# A nanobody at the surface of flagellin N-methylase

Our starting design is a nanobody of 120 residues: QVQLQESGGGLVQAGGSLRLSCAASGSTLPIYRMDWDRQAPGKQRELVATINDDGNTDYADSVKGRFTISRDNAKNTVYLQMNSLKPEDTAVYYCNAHFLNPRRRMKHYWGQGTQVTVSS

Its target is flagellin N-methylase from Desulfuromonadales, possibly a single domain of it: MEDRQIWRRAKEAAEANYDRLSPATRARLDCLLELIMGLKEELFQLSSAAGSAHICRECGGRCCLNGKYHVSVLDLVAYRSAGVAPVMPDFDKAPLCPYGGAEGCLMPPRFRSLTCLIFNCELVDDRMEPCSRDRFNVCERELRGAVAMADDLLACRAGRALMLSCDG

Structure prediction before any mutation:
């Protein structure tokens, strides 16, 4: 099955899982997703303050090569919860990340995968000030906890990679 | 400290095959991701294949179906099997290895390159 077909099926399944939730469970998940999106924004801001945008532009997004495998069911559910159309992957860019653009990742930070926001290259990490690093570690821990709770609410493997979650 | 050694390049006729190797030494950490790039004379370096620690692979369209990347974690070695070689595949091939340190931060290193020449 081609990557585009796998992605489309996985997206449809993720949206259907969200749409089937009871109103009470959906409301709980929506609140949790707001927390998740806020934590993701903060992780991005900490990396950005350490110069991630410039560094990633210079390297051509080499650390993002696994991005195809990091976008999860939960990440698509977050778009659905927010009423926002997901960023469409461009699989013709292979082996580069299908979500990458000329100026960096095309996904808004609040919708990026947990893995993409947590893994900084050494160049970014070396520039991060100690108190920013401490806060990054706290946000990471909180984000992992929130994702685990969201997985429970969806009654599925919410952290499962989209490209590995759909059988053809 | 980390050193990458490519090998397996050479001269081959069009339609032939070569197998490149890239062995990593000097690291106590396993390879997180390995890439093969190539650079023909006067051209920009092109990423042609990648493999991550879960074994997921991806390829540039120009080599898909002809090249296969694989890894042997016990040897910290990655391979590029190149079949149905074309003159357009002539280039210096470089490996690029990514290591994830205990703080989940990535470092990457380049090899010196190995020449592949495909004659028509």
């Amino acid at each position: 099955m081609e990557d585009r077909q796998i992605w489309r099926r996985a997206k449809e399944a993720a949206e259907a899982n969200y749409d089937r939730l009871s109103p009470a469970t959906r409301a709980r998940l929506d609140c949790l997703l707001e927390l998740i999106m806020g934590l993701k924004e903060e992780l991005f801001q900490l990396s950005s303050a350490a110069g991630s945008a410039h560094i990633c532009r210079e390297c051509g997004g080499r650390c993002c090569l696994n991005g195809k495998y990091h976008v999860s069911v939960l990440d698509l559910v977050a778009y659905r919860s927010a009423g926002v159309a997901p960023v469409m992957p461009d699989f013709d860019k292979a082996p580069l990340c299908p979500y990458g653009g000329a100026e960096g990742c095309l996904m808004p930070p609040r919708f990026r995968s947990l893995t993409c926001l947590i893994f900084n290259c050494e160049l970014v990490d070396d520039r991060m000030e100690p108190c920013s690093r401490d806060r990054f570690n706290v946000c990471e821990r909180e984000l992992r906890g929130a994702v685990a709770m969201a997985d429970d609410l969806l009654a599925c493997r919410a952290g499962r990679a989209l490209m590995l979650s759909c059988d053809g | 400290q980390v050193q990458l050694q490519e090998s397996g390049g050479g001269l081959v006729q069009a339609g032939g095959s070569l197998r490149l190797s890239c062995a990593a030494s000097g690291s106590t950490l396993p390879i997180y991701r390995m890439d093969w790039d190539r650079q023909a004379p006067g051209k920009q370096r092109e990423l042609v294949a990648t493999i991550n620690d879960d074994g997921n692979t991806d390829y540039a369209d120009s080599v898909k179906g002809r090249f296969t990347i694989s890894r042997d974690n016990a040897k910290n070695t990655v391979y590029l099997q190149m079949n149905s070689l074309k003159p357009e595949d002539t280039a210096v091939y470089y490996c690029n290895a990514h290591f994830l340190n205990p703080r989940r931060r990535m470092k990457h290193y380049w090899g010196q390159g190995t020449q592949v020449t495909v004659s028509s």

Every structure and binding effect here is computed; none is measured. Numbering runs sequentially along each chain, without an antibody scheme.

Let's see how the nanobody sits. D35 in CDR1 and D37 in the framework form salt bridges with the target's R62. In CDR2, N56 rests against the target's Y69, and D58 pairs with its K68. CDR3 lies across the target's F119 and reaches its acidic E122 and D125.

Each swap is made in the nanobody, on the best design so far, which I'll call the working design.

## CDR2 and CDR3 near the target's Y69 and E140

We begin with N to L at position 56 and R to K at position 104. This variant is predicted to perform better than the start. Leucine keeps the contact with the target's Y69 and reaches its hydrophobic L164. Arginine sat near the target's like-charged R144, whereas lysine pairs with its E140. Either swap could help, and both enter the working design.

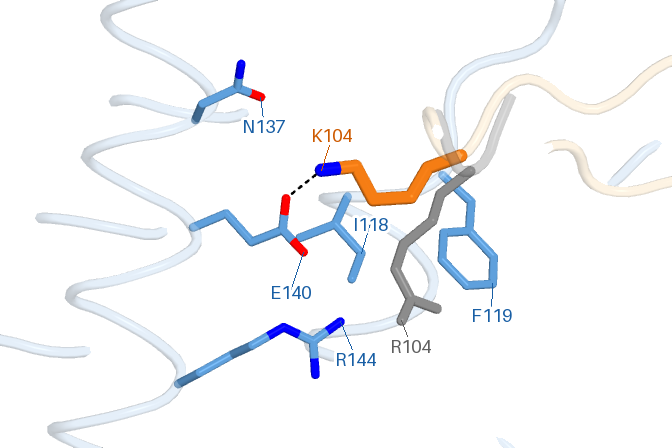
R to K at position 104, with the old side chain gray, the new one orange, and target residues, including F119, E140 and R144, blue. Each close-up shows one of several predicted models, with close polar atoms joined by dashes; the text counts only contacts that most of the models share.

Next, L to N at position 56 with K to N at position 104 weakens predicted binding. Position 56 loses the target's L164, and the salt bridge to its E140 becomes a hydrogen bond, which suggests that the newly gained contacts are useful.

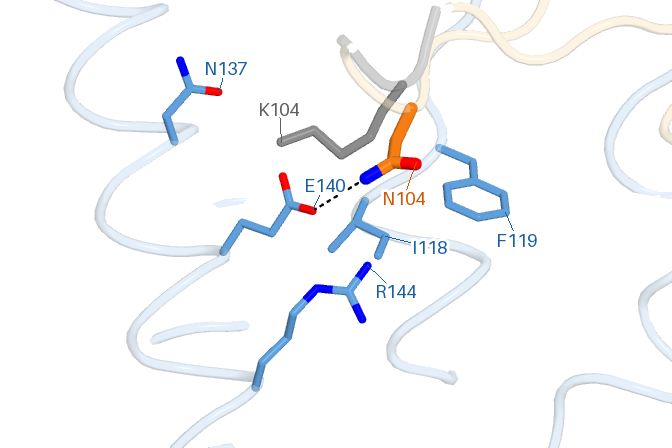
K to N at position 104, beside the target's F119 and E140.

## Around the target's R62, K68 and E122

Now take R to E at position 33, D to Q at position 35 and N to Y at position 52. The computed verdict is greatly reduced binding. R33 hydrogen-bonded to the backbone of the target's R62, D35 paired with that arginine, and N52 only grazed the target's N66. The variant cannot be placed reliably, so its contacts offer no explanation.

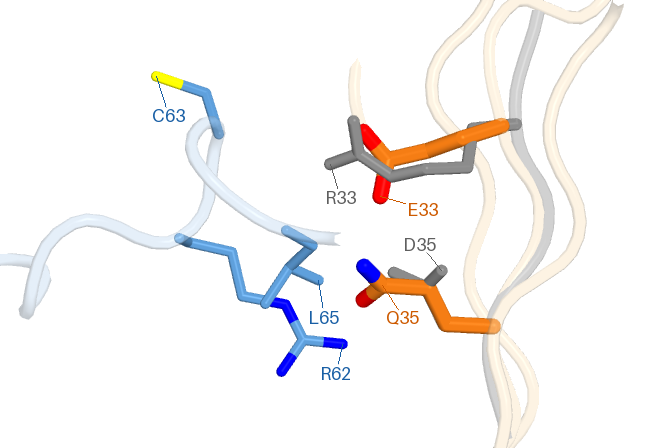
R to E at position 33 and D to Q at position 35, overlaid on the earlier pose near the target's R62 and L65.

Consider D to E at position 58 with K to R at position 107. Relative to the working design, predicted affinity is lowered. Both keep their salt bridges, to the target's K68 and E122 respectively. However, the longer glutamate approaches the target's acidic D3, and the binder's L56 loses the target's L164. Either might contribute.

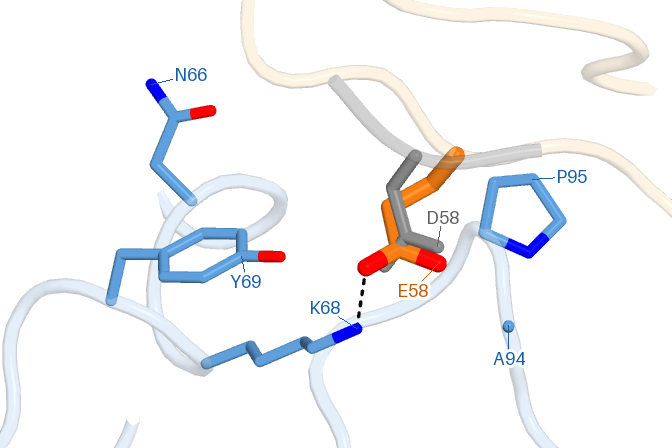
D to E at position 58, beside the target's K68, Y69 and P95.

With K to M at position 104 and M to W at position 106, the nanobody is expected to perform worse than the working design. Neutral methionine gives up the salt bridge to the target's E140. Tryptophan lies against the target's C63, F119 and C121, but the backbone hydrogen bonds to its N120 and E122 disappear. Perhaps the added packing cannot repay those losses.

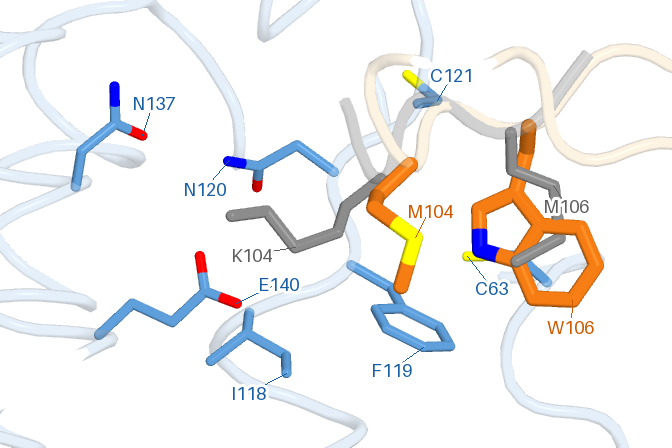
M to W at position 106 and K to M at position 104, among the target's C63, F119 and E140.

Swapping D to N at position 35 and L to G at position 100 sharply weakens modelled binding, leaving no dependable pose. Asparagine removes a charge facing the target's R62, while glycine removes the side chain that touched its F119 and may loosen CDR3.

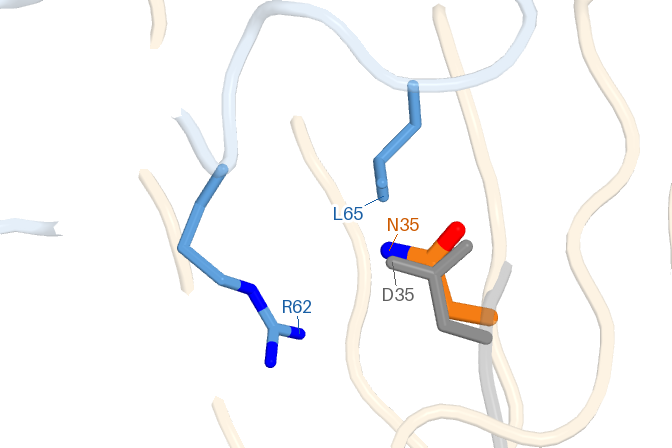
D to N at position 35, near the target's R62 and L65.

For D to G at position 35 with D to A at position 58, the predicted verdict is much poorer binding. The placement is uncertain, but neither small residue could supply the former salt bridges to the target's R62 and K68.

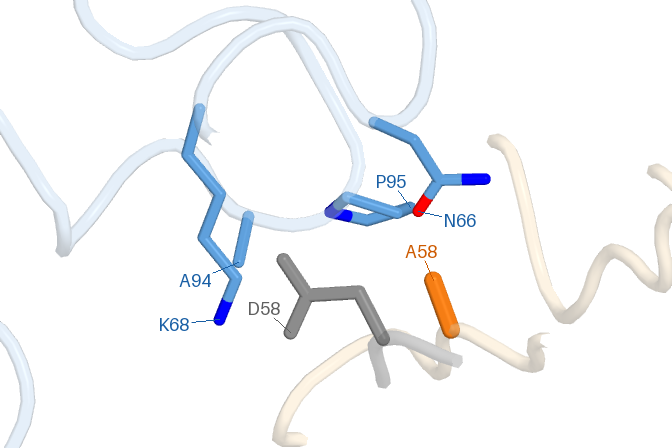
D to A at position 58, near the target's K68 and P95.

Now consider K to R at position 104 and K to Y at position 107. Computed affinity falls. Arginine still pairs with the target's E140 and adds a hydrogen bond to its N137, but tyrosine hardly reaches its E122. That lost salt bridge is the likelier cause.

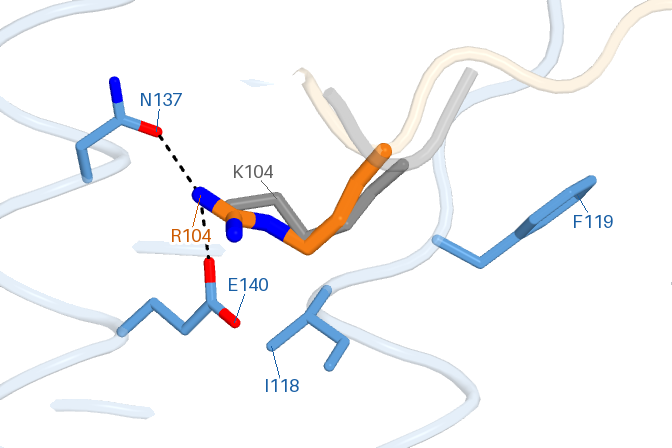
K to R at position 104, beside the target's N137 and E140.

The design with Y to L at position 32 and K to Q at position 107 is predicted to fare worse than the working design. It gives up an aromatic ring against the target's F119 and a positive charge at its E122. Where the new side chains settle is unclear.

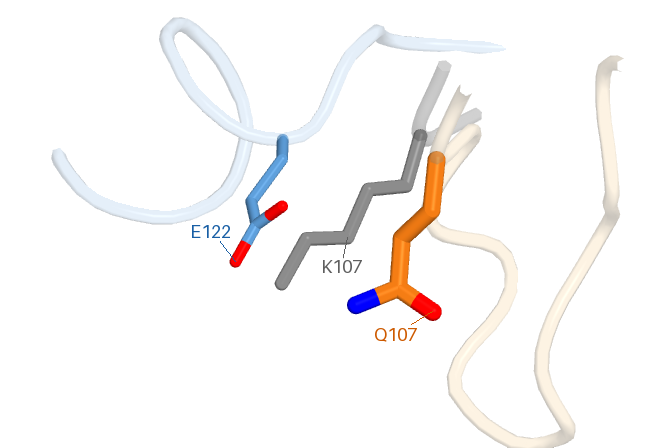
K to Q at position 107, opposite the target's E122.

## Along the target's stretch from R62 to H70

Changing L to R at position 56 and D to H at position 58 is expected to weaken binding greatly. No trustworthy pose emerges. Plausibly, arginine suits the target's Y69 and L164 less well than leucine does, while histidine cannot replace an acid beside its K68.

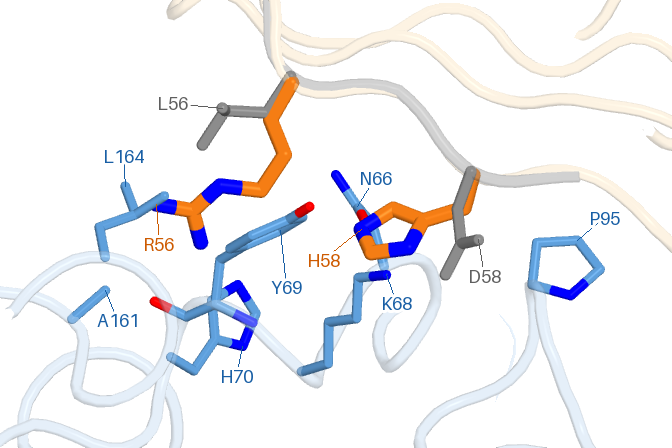
D to H at position 58 and L to R at position 56, overlaid on the earlier pose near the target's K68, Y69 and L164.

On Y to T at position 32 with D to Y at position 35, the computed verdict is roughly unchanged binding. Threonine loses the target's F119. Tyrosine trades the salt bridge for packing against the target's R62 and L65, and the binder's R33 and L47 gain contacts. So an acid at 35 is dispensable here, perhaps because a ring can lie along the arginine. The working design stays as it is.

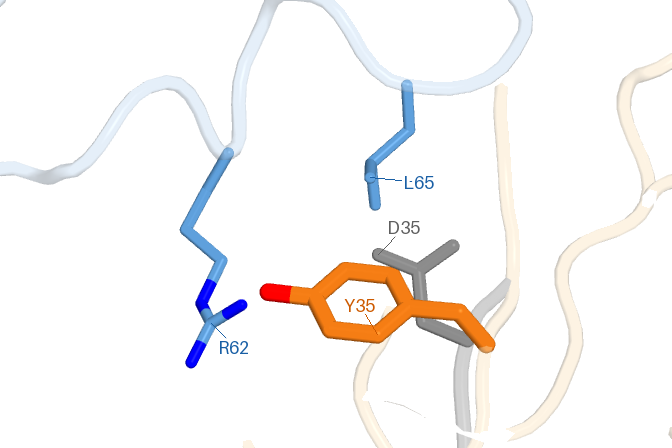
D to Y at position 35, beside the target's R62 and L65.

Take L to F at position 56 and N to R at position 96, in CDR3. Predicted affinity drops steeply. N96 hydrogen-bonded to the target's R62, so an arginine there may be repelled, and phenylalanine may crowd the target's Y69 and L164. Without a reliable structure, both remain guesses.

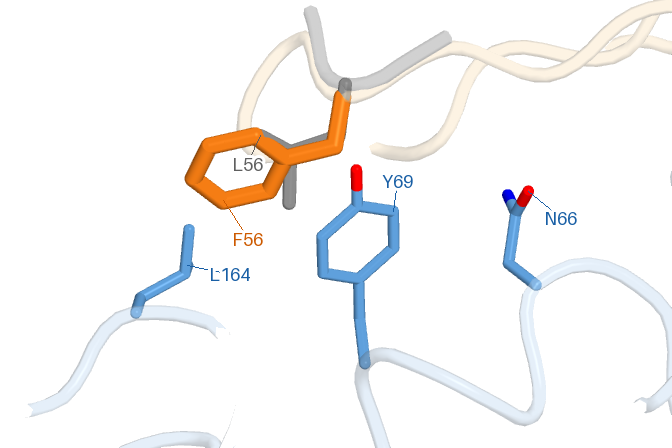
L to F at position 56, near the target's Y69 and L164.

The variant with D to E at position 58 and H to D at position 98 performs worse than the working design in the prediction. It retains an acid that could pair with the target's K68, and H98 only brushed the target's R62. The old contacts don't explain the loss, and the new ones are uncertain.

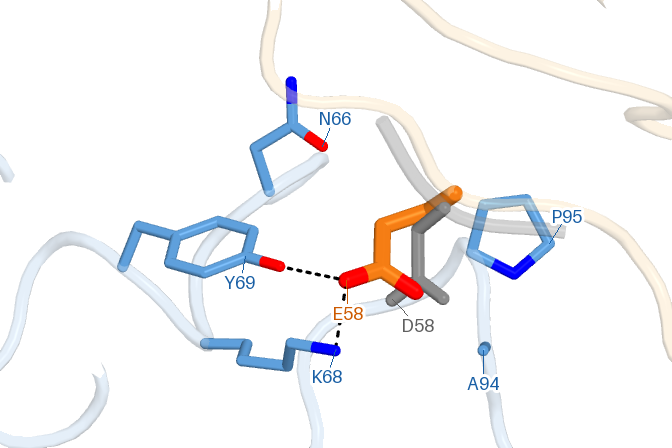
D to E at position 58, near the target's K68 and P95.

Combining R to N at position 33 with D to E at position 58 strengthens predicted binding. Position 33 leaves the target's R62 backbone and L65 to hydrogen-bond with its N66. Glutamate keeps the bridge to the target's K68 and adds a hydrogen bond to its Y69, despite nearing its D3. Since glutamate also appears in losing designs, the benefit may come from N33 or from the pairing. We carry both swaps forward.

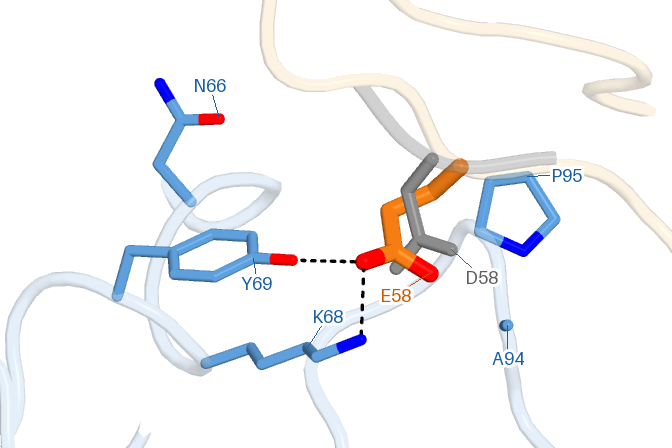
D to E at position 58, among the target's N66, K68 and Y69.

## The loops facing the target's E122 and N66

Next come D to L at position 54, M to I at position 106 and K to R at position 107. The modelled verdict is improved binding, and all three join the working design. Position 54, in CDR2, makes no lasting contact before or after. Isoleucine keeps the target's C63 and the backbone bond to its E122, but loses its F119 and N120. Arginine preserves the E122 salt bridge.

Those contacts alone don't explain the gain. The loops may settle differently, since the binder's Y32 and N52 gain contacts with the target's N66, and the binder's H98 meets the target's L65.

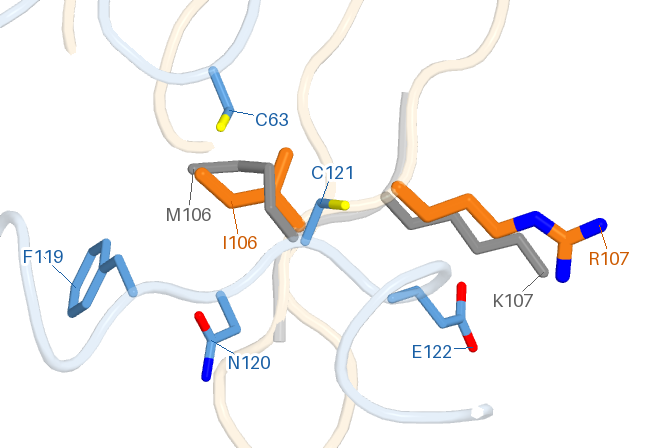
M to I at position 106 and K to R at position 107, beside the target's C63 and E122.

Consider N to R at position 33 with E to D at position 58. Expected affinity falls far below the working design's, and the pose becomes uncertain. This reversal supports the value of the N33 and E58 pair, possibly through hydrogen bonds to the target's N66 and Y69, without separating their roles.

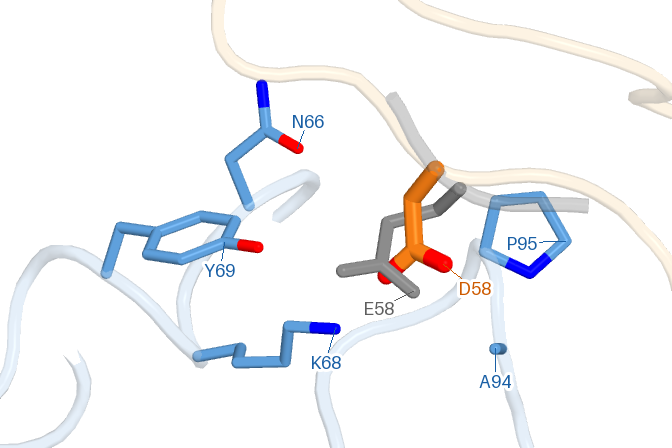
E to D at position 58, near the target's K68 and Y69.

## The whole interface

The best design overall carries N33, L54, L56, E58, K104, I106 and R107: QVQLQESGGGLVQAGGSLRLSCAASGSTLPIYNMDWDRQAPGKQRELVATINDLGLTEYADSVKGRFTISRDNAKNTVYLQMNSLKPEDTAVYYCNAHFLNPRKRIRHYWGQGTQVTVSS

It is predicted to bind far better than the start, with moderate confidence in the modelled interface.

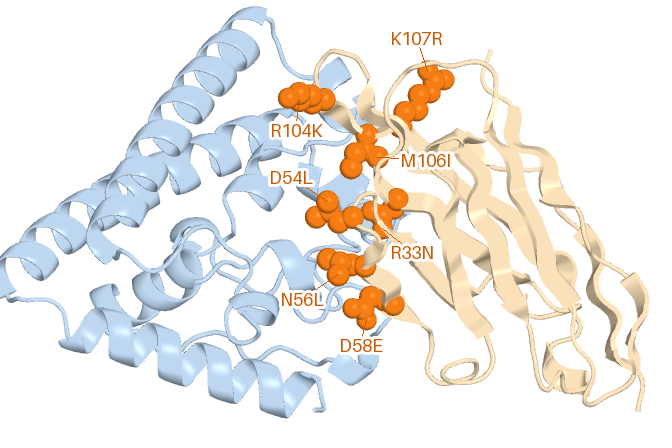
The final complex, with the target pale blue, the binder pale orange, and side chains that differ from the start as orange spheres.

So what does this target want? The swaps always come in groups, so preferences at single positions are inferences.

Around the target's R62, the predictions favor acids at binder positions 35 and 37, with packing from L47 and W110, although only 35 is varied among these. Tyrosine there is tolerated alongside T32. Toward the target's N66, K68 and Y69, they favor asparagine at 33 together with glutamate at 58, and a hydrophobic leucine at 56.

In CDR3, they favor positive side chains: at 107 for the target's E122, at the unvaried 103 and 105 for its D125, and lysine at 104, though its bridge to the target's E140 is absent from the final interface. Position 106 seems best filled by a hydrophobic residue that preserves backbone bonding to the target's E122.

The predictions argue against removing the charge at 58 or 107, dropping the acid at 35 without replacement packing, and placing arginine at 56 or 96 or a bulky tryptophan at 106.